Client: The target is a STAS/SEC14 domain-containing protein from Burkholderiales.

Target sequence: MTIQVEFATPNHIDIRVNGLMLRDDVDSTKYQIHDLMQEHGKCMVMIRLESGLLGMQALVSWDDIDVDHYIKEHIIRLAVVGDLRWRDSALLYLFNSMVPFQIEYFPSAHEELATAWLTHPVDVASNG

Starting binder: NNEEIIERLEEELAEAIIALGIMKAEFDSIYEEYQRQGGKSAELYRRLKRIKSRMRPILIRGLNLAEEIWRRKAQ

Structure prediction before any mutation:
């Protein structure tokens, strides 16, 4: 298994990526995320790039345009946790253009910060 | 002459990023029209698929460049 998807309450999707990514696994993962978002609405997303990750080239398979658009519309915030080796590659893929949600990259040692950032409410300043 | 190689690789990566940005802007513009037409235009959908297909090899090259630059700088 190169990609594993789990749902955690409230409305959090955890994705673990390891090994050699295969196009079929990426496509299956996108459909799993889509189904979770259809069931639960907008979600916080955590992507964990585990130490066995060999590359990210399979992530560029874009077989279903409507599924991709739906997923991007239903992400509230996206945190990536991984080795600094992958930071620029991950951001290149994820920023494939301007996206409407915040993305932050955290080194593997700082997973706690990623979790805190992902769940931290964003206060809207009240005008007095 | 590792520094010169890194500089050339960074130039190639910058070119890939620019090309991807232009293609993504085109994609987003066409997707907006596709949605305005009710998401039923087979012609617009085919154009969107073609743009994604053109972007795919460029993005793969960009990912490979980023890894090579990291590897060379880490030495």
């Amino acid at each position: 298994m190169t990609i594993q998807v789990e749902f955690a309450t409230p409305n959090h999707i955890d994705i673990r990526v390891n090994g050699l990514m295969l196009r079929d696994d990426v496509d299956s993962t996108k459909y799993q995320i889509h189904d979770l978002m259809q069931e639960h609405g907008k979600c916080m997303v955590m992507i964990r790039l585990e130490s066995g990750l060999l590359g990210m080239q399979a992530l560029v398979s874009w077989d279903d345009i409507d599924v991709d658009h739906y997923i991007k519309e239903h992400i509230i915030r996206l945190a990536v946790v991984g080795d600094l080796r992958w930071r620029d590659s991950a951001l290149l893929y994820l920023f494939n253009s301007m996206v409407p949600f915040q993305i932050e990259y955290f080194p593997s040692a700082h997973e706690e910060l990623a979790t805190a950032w992902l769940t931290h409410p964003v206060d809207v300043a009240s005008n007095g | 002459n590792n520094e010169e190689i890194i500089e050339r690789l960074e130039e190639e990566l910058a070119e890939a990023i620019i090309a991807l940005g232009i293609m993504k802007a085109e994609f987003d513009s066409i997707y907006e029209e596709y949605q305005r037409q009710g998401g039923k235009s087979a012609e617009l959908y085919r154009r969107l698929k073609r743009i994604k297909s053109r972007m795919r090899p460029i993005l793969i090259r960009g990912l490979n460049l980023a890894e090579e630059i990291w590897r060379r700088k880490a030495q």

Consultant: Every structure and binding effect here comes from computation, with nothing measured in an experiment.

Client: The first step puts phenylalanine in place of Leu59, on the binder's second helix, where it touches the target's Val60, Trp62, Leu92 and Tyr93. Does that weaken binding?

Consultant: No, predicted binding looks unaffected, and the starting design remains the parent, the best so far. The ring keeps Val60 and Leu92 but loses both aromatic partners, apparently at little cost here.

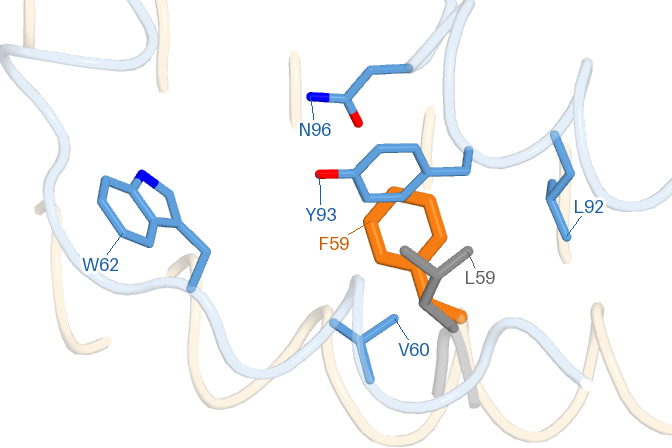
Phenylalanine in place of Leu59 near the target's Val60, Trp62, Leu92 and Tyr93, with the old side chain gray, the new one orange and target residues blue. Throughout, dashed lines are the polar contacts of just the one model drawn; the text counts only contacts that most of the models share.

Client: The binder's Arg56 lies against the target's Val60 and hydrogen-bonds to its backbone. Imagine alanine in its place. How would affinity compare?

Consultant: Predicted affinity is higher, so this becomes the parent. Alanine only grazes Val60. Burying a long, charged side chain beside a hydrophobic residue may cost more than the hydrogen bond repays.

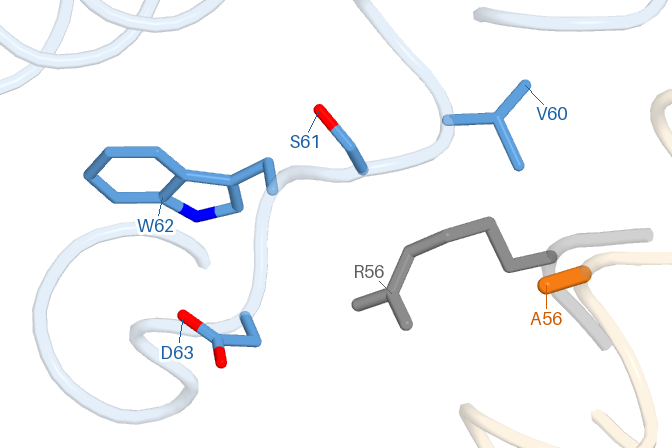
Alanine in place of Arg56, with the target's Val60, Ser61, Trp62 and Asp63.

Client: Would I regret ordering phenylalanine in place of the binder's Leu48, which just brushes the target's Ile65?

Consultant: Probably; predicted binding gets worse. The ring settles against Ile65, but the binder's Lys49 and Lys52 lose their hold on it. The extra bulk seems to displace useful neighbors.

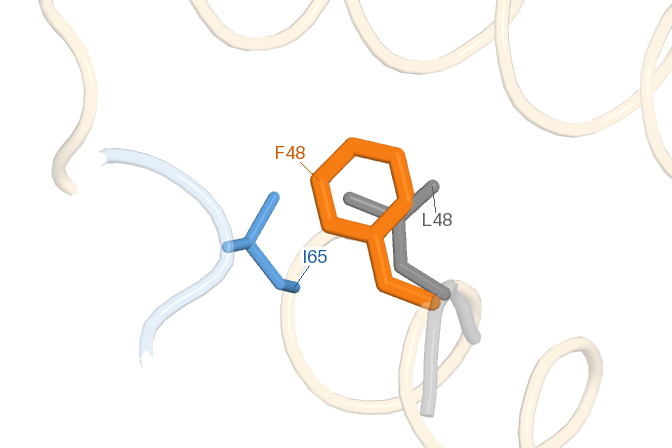
Phenylalanine in place of Leu48, beside the target's Ile65.

Client: In this parent, Leu59 touches the target's Val60, Leu92 and Tyr93. Does glycine in its place weaken binding?

Consultant: Yes, the predicted loss is large. Only faint contact with Val60 and Leu92 survives. The binder's Lys52 also leaves Ile65, and its Lys24 nears the target's like-charged Lys72. Glycine probably leaves a hydrophobic gap and loosens the helix.

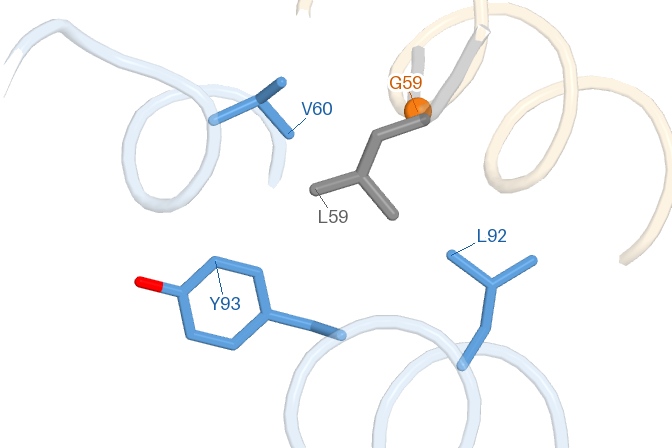
Glycine in place of Leu59, with the target's Val60, Leu92 and Tyr93.

Client: Farther along that helix, Ala66 hardly reaches the target's Asp88 and Ser89. How would a version with isoleucine there compare?

Consultant: Its predicted affinity is higher, and it becomes the parent. Isoleucine rests against both residues and reaches the target's Leu92 too. It likely fills space that alanine leaves empty, extending the hydrophobic contact along this target helix.

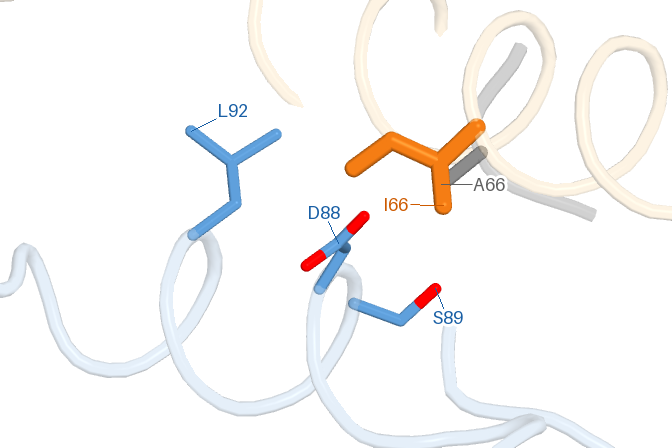
Isoleucine in place of Ala66, with the target's Asp88, Ser89 and Leu92.

Client: Leu59 still meets the target's Val60, Leu92 and Tyr93. With Ile66 present, would I regret phenylalanine in its place?

Consultant: Probably; predicted binding now falls. The ring trades Tyr93 for the target's Asn96. The binder's Lys49 gains contact with Asp63, but its Lys24, Lys52 and Glu67 lose polar links to the target's Met98, Asp68 and Gln57, respectively. This parent may have less freedom to accommodate a ring.

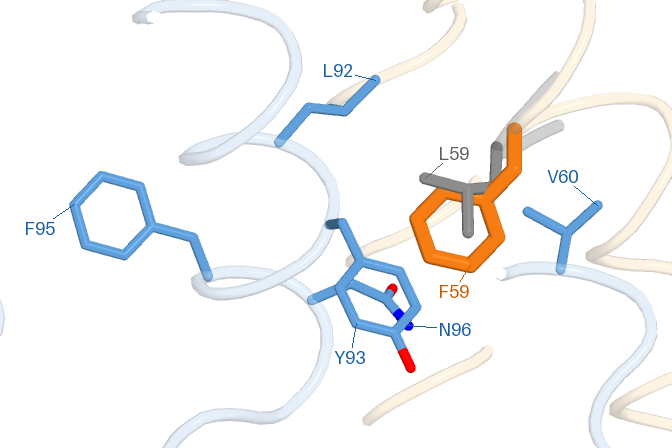
Phenylalanine in place of Leu59, with the target's Val60, Leu92, Tyr93 and Asn96.

Client: The binder's Met55 leans on the target's Phe95. Does glutamine in its place weaken binding?

Consultant: No, it is predicted to strengthen it, giving a new parent. Glutamine only skims the target's Asn96. The binder's Lys24 shifts from the target's Met98 to Asn96 and Ser97, its Glu67 gains contact with Trp86, and its Lys52 loses the salt bridge to Asp68. The benefit may come from this resettling, since glutamine itself touches so little.

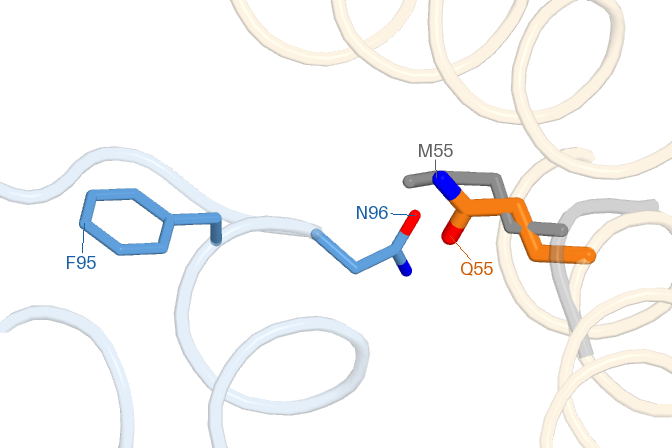
Glutamine in place of Met55, with the target's Phe95 and Asn96.

Client: Imagine arginine back in place of the binder's Ala56, which has only slight contact with the target's Val60. How would affinity compare?

Consultant: Lower, by prediction. Arginine recovers its contact and backbone hydrogen bond with Val60, while the binder's Glu67 loses Trp86. Alanine thus comes out ahead in two backgrounds, suggesting that a small side chain suits this spot.

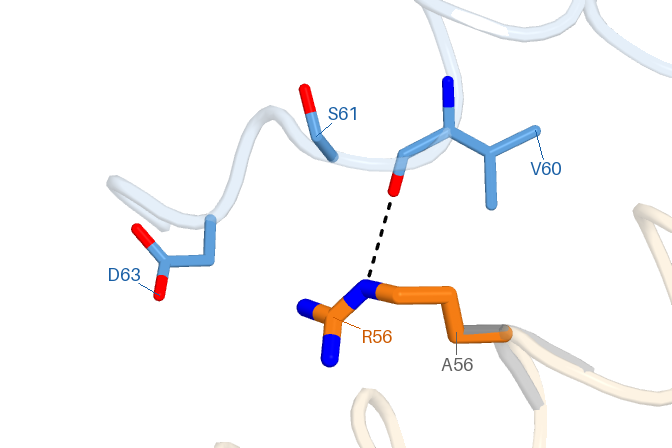
Arginine in place of Ala56, with the target's Val60, Ser61 and Asp63.

Client: Now that the parent carries Gln55, would I regret phenylalanine in place of Leu59, still against the target's Val60, Leu92 and Tyr93?

Consultant: Very likely; predicted binding gets far worse. The ring again swaps Tyr93 for Asn96. The binder's Gln55 gains a hydrogen bond to Asn96, but its Glu67 loses Trp86. A change tolerated at the start is now costly, perhaps because the refined fit depends more on leucine's shape.

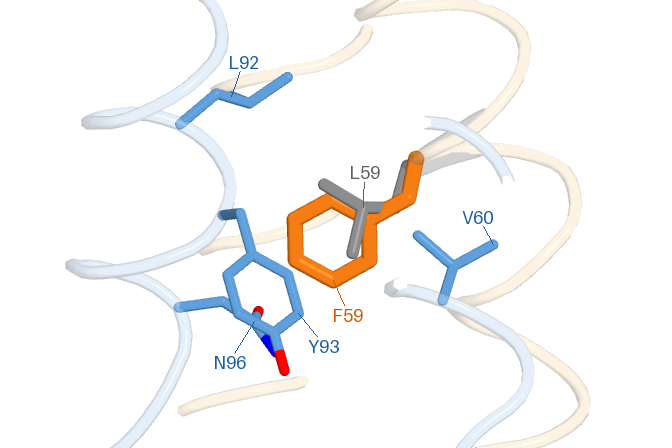
Phenylalanine in place of Leu59, with the target's Val60, Leu92, Tyr93 and Asn96.

Client: On the binder's first helix, Phe27 sits against the target's Ile65. Does histidine in its place weaken binding?

Consultant: Yes, the prediction says it does. Histidine touches the target's His69 instead, the binder's Leu48 moves onto Ile65, and its Glu67 loses Trp86. A smaller, more polar ring is probably a poorer cover for isoleucine.

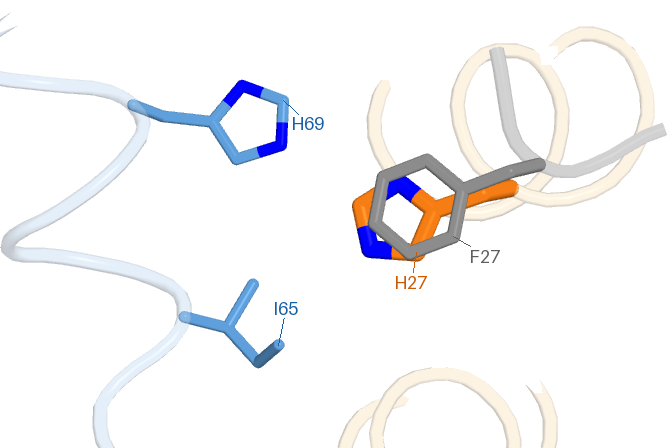
Histidine in place of Phe27, with the target's Ile65 and His69.

Client: Picture threonine in place of Ile17, on the same helix, which only grazes the target's Leu92. How would affinity compare?

Consultant: Predicted affinity is lower. Threonine grazes Leu92 too, while the binder's Lys24 gains Met98 and its Glu67 loses Trp86. These contacts explain little; isoleucine may help hold the binder's own helices together.

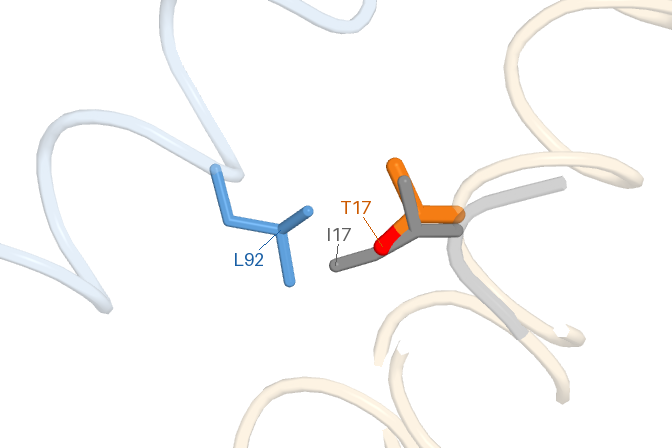
Threonine in place of Ile17, near the target's Leu92.

Client: The binder's Glu67 hydrogen-bonds to the target's Gln57 and lies against Trp86. Would I regret proline there?

Consultant: Probably; binding is expected to worsen. Proline loses both partners and merely brushes the target's Ser89, and the binder's Lys24 slips off Ser97. Proline cannot make that hydrogen bond and may also distort the helix.

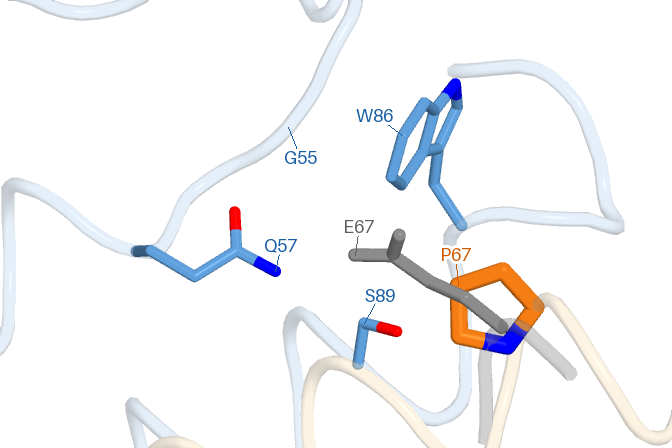
Proline in place of Glu67, with the target's Gln57, Trp86 and Ser89.

Client: Does glutamine in place of the binder's Lys52, which touches the target's Ile65, weaken binding?

Consultant: Yes, by a large predicted margin. Glutamine still touches Ile65, but the binder's distant Glu67 loses both Gln57 and Trp86. The local contacts don't explain the drop. Lysine's charge may suit this acidic stretch of the target even without a salt bridge.

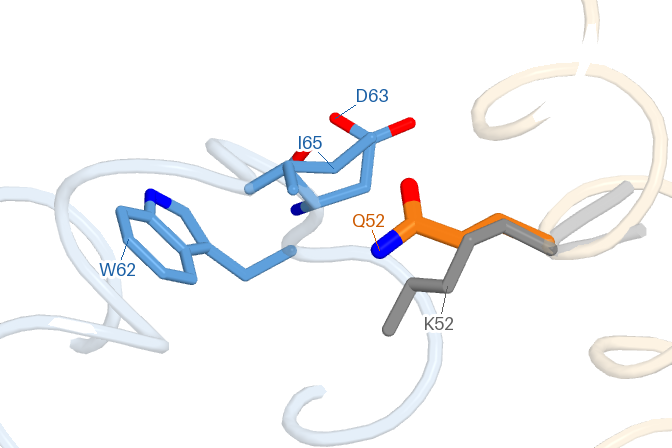
Glutamine in place of Lys52, with the target's Trp62, Asp63 and Ile65.

Client: The binder's Tyr34 rests on the target's Asp66 and hydrogen-bonds to it. How would a version with leucine there compare?

Consultant: Its predicted affinity is far lower. The complex cannot be modelled reliably, so its contacts are unknown. Leucine has no hydroxyl to offer the aspartate, which plausibly removes an anchor.

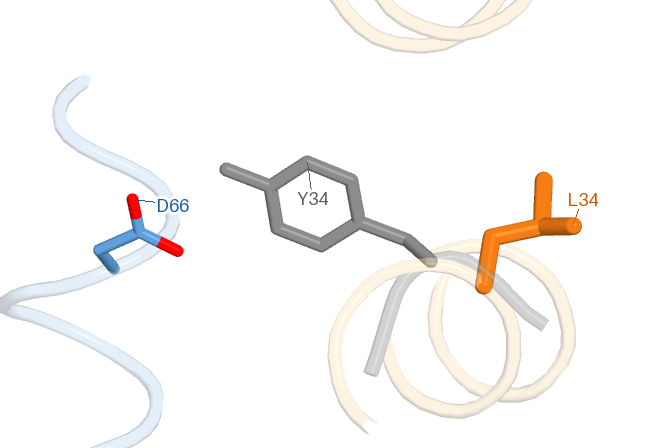
Leucine in place of Tyr34 near the target's Asp66, with the variant overlaid on the parent's pose.

Client: Would I regret tyrosine in place of the binder's Leu20, which lightly touches the target's Leu92 and Asn96?

Consultant: Very likely; predicted binding falls sharply. Tyrosine only skims the target's Phe95, while the binder's Leu59 loses Tyr93 and its Glu67 loses Trp86. The bulky ring may push the surfaces out of register.

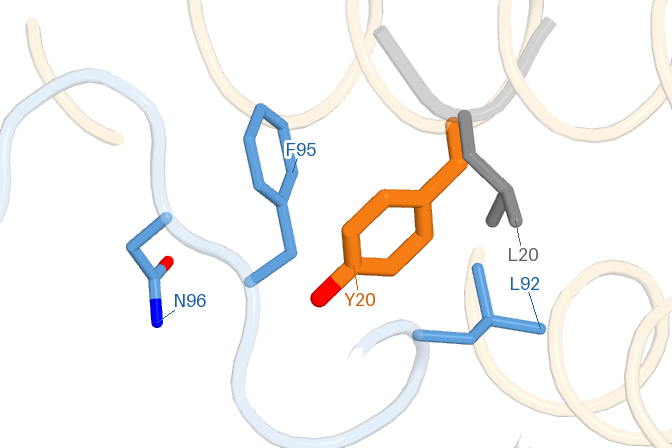
Tyrosine in place of Leu20, with the target's Leu92, Phe95 and Asn96.

Client: The binder's Trp70 lies against the target's Arg85. Does isoleucine in its place weaken binding?

Consultant: Yes, predicted binding drops, although isoleucine still touches Arg85 and the binder's Lys24 and Asp28 gain contact with the target's Met98. A broad aromatic face probably suits arginine's flat, charged end better than a branched aliphatic group does.

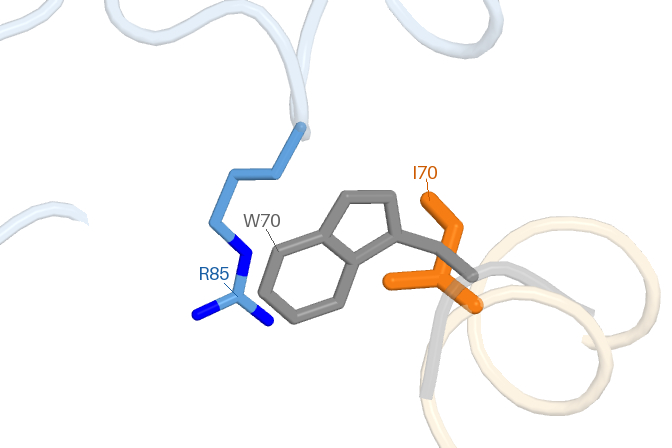
Isoleucine in place of Trp70, beside the target's Arg85.

Client: The binder's Lys49 forms a salt bridge with the target's Asp63 and touches Ile65. Imagine methionine there. How would affinity compare?

Consultant: It is predicted to be lower. Methionine loses the salt bridge and scarcely reaches Ile65, while the binder's Leu48 moves onto Ile65 and its Glu67 loses Trp86. Similar length apparently cannot replace the positive charge.

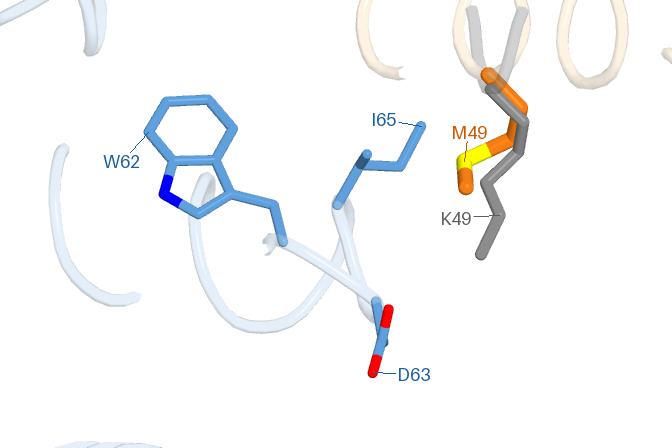
Methionine in place of Lys49, with the target's Trp62, Asp63 and Ile65.

Client: Which design comes out best overall?

Consultant: The one carrying glutamine in place of Met55, alanine in place of Arg56 and isoleucine in place of Ala66. It is predicted to bind far better than the start, with a confidently modelled interface.

Its sequence: NNEEIIERLEEELAEAIIALGIMKAEFDSIYEEYQRQGGKSAELYRRLKRIKSRQAPILIRGLNLIEEIWRRKAQ

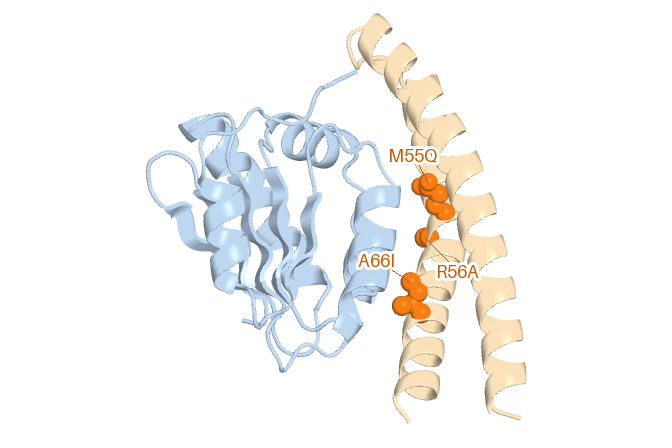
The whole final complex, with the target pale blue, the binder pale orange and side chains that differ from the start as orange spheres.

Client: So what does this target want from a binder?

Consultant: The predictions favor aliphatic side chains over the target's Val60, Ser89, Leu92 and Tyr93, supplied by the binder's Leu59, Ile60, Leu63 and Ile66. Nearby, they prefer small alanine to arginine at binder position 56, and glutamine to methionine at 55.

Around the target's Ile65, they favor the binder's aromatic Phe27 and its lysines at 49 and 52, with Lys49 pairing with Asp63 and Tyr34 hydrogen-bonding to Asp66. The binder's Tyr31 and Tyr45 also cover Ile65, though neither is varied here. At the other end, they favor the binder's Trp70 against Arg85, and its Glu67 joining its Asn64 in hydrogen bonding to Gln57.

They disfavor larger rings in place of the binder's leucines at 20, 48 and 59, glycine at 59, proline at 67, threonine at 17, and neutral replacements for those two lysines. An added contact or hydrogen bond is no guarantee of better predicted binding, especially when neighbors lose theirs.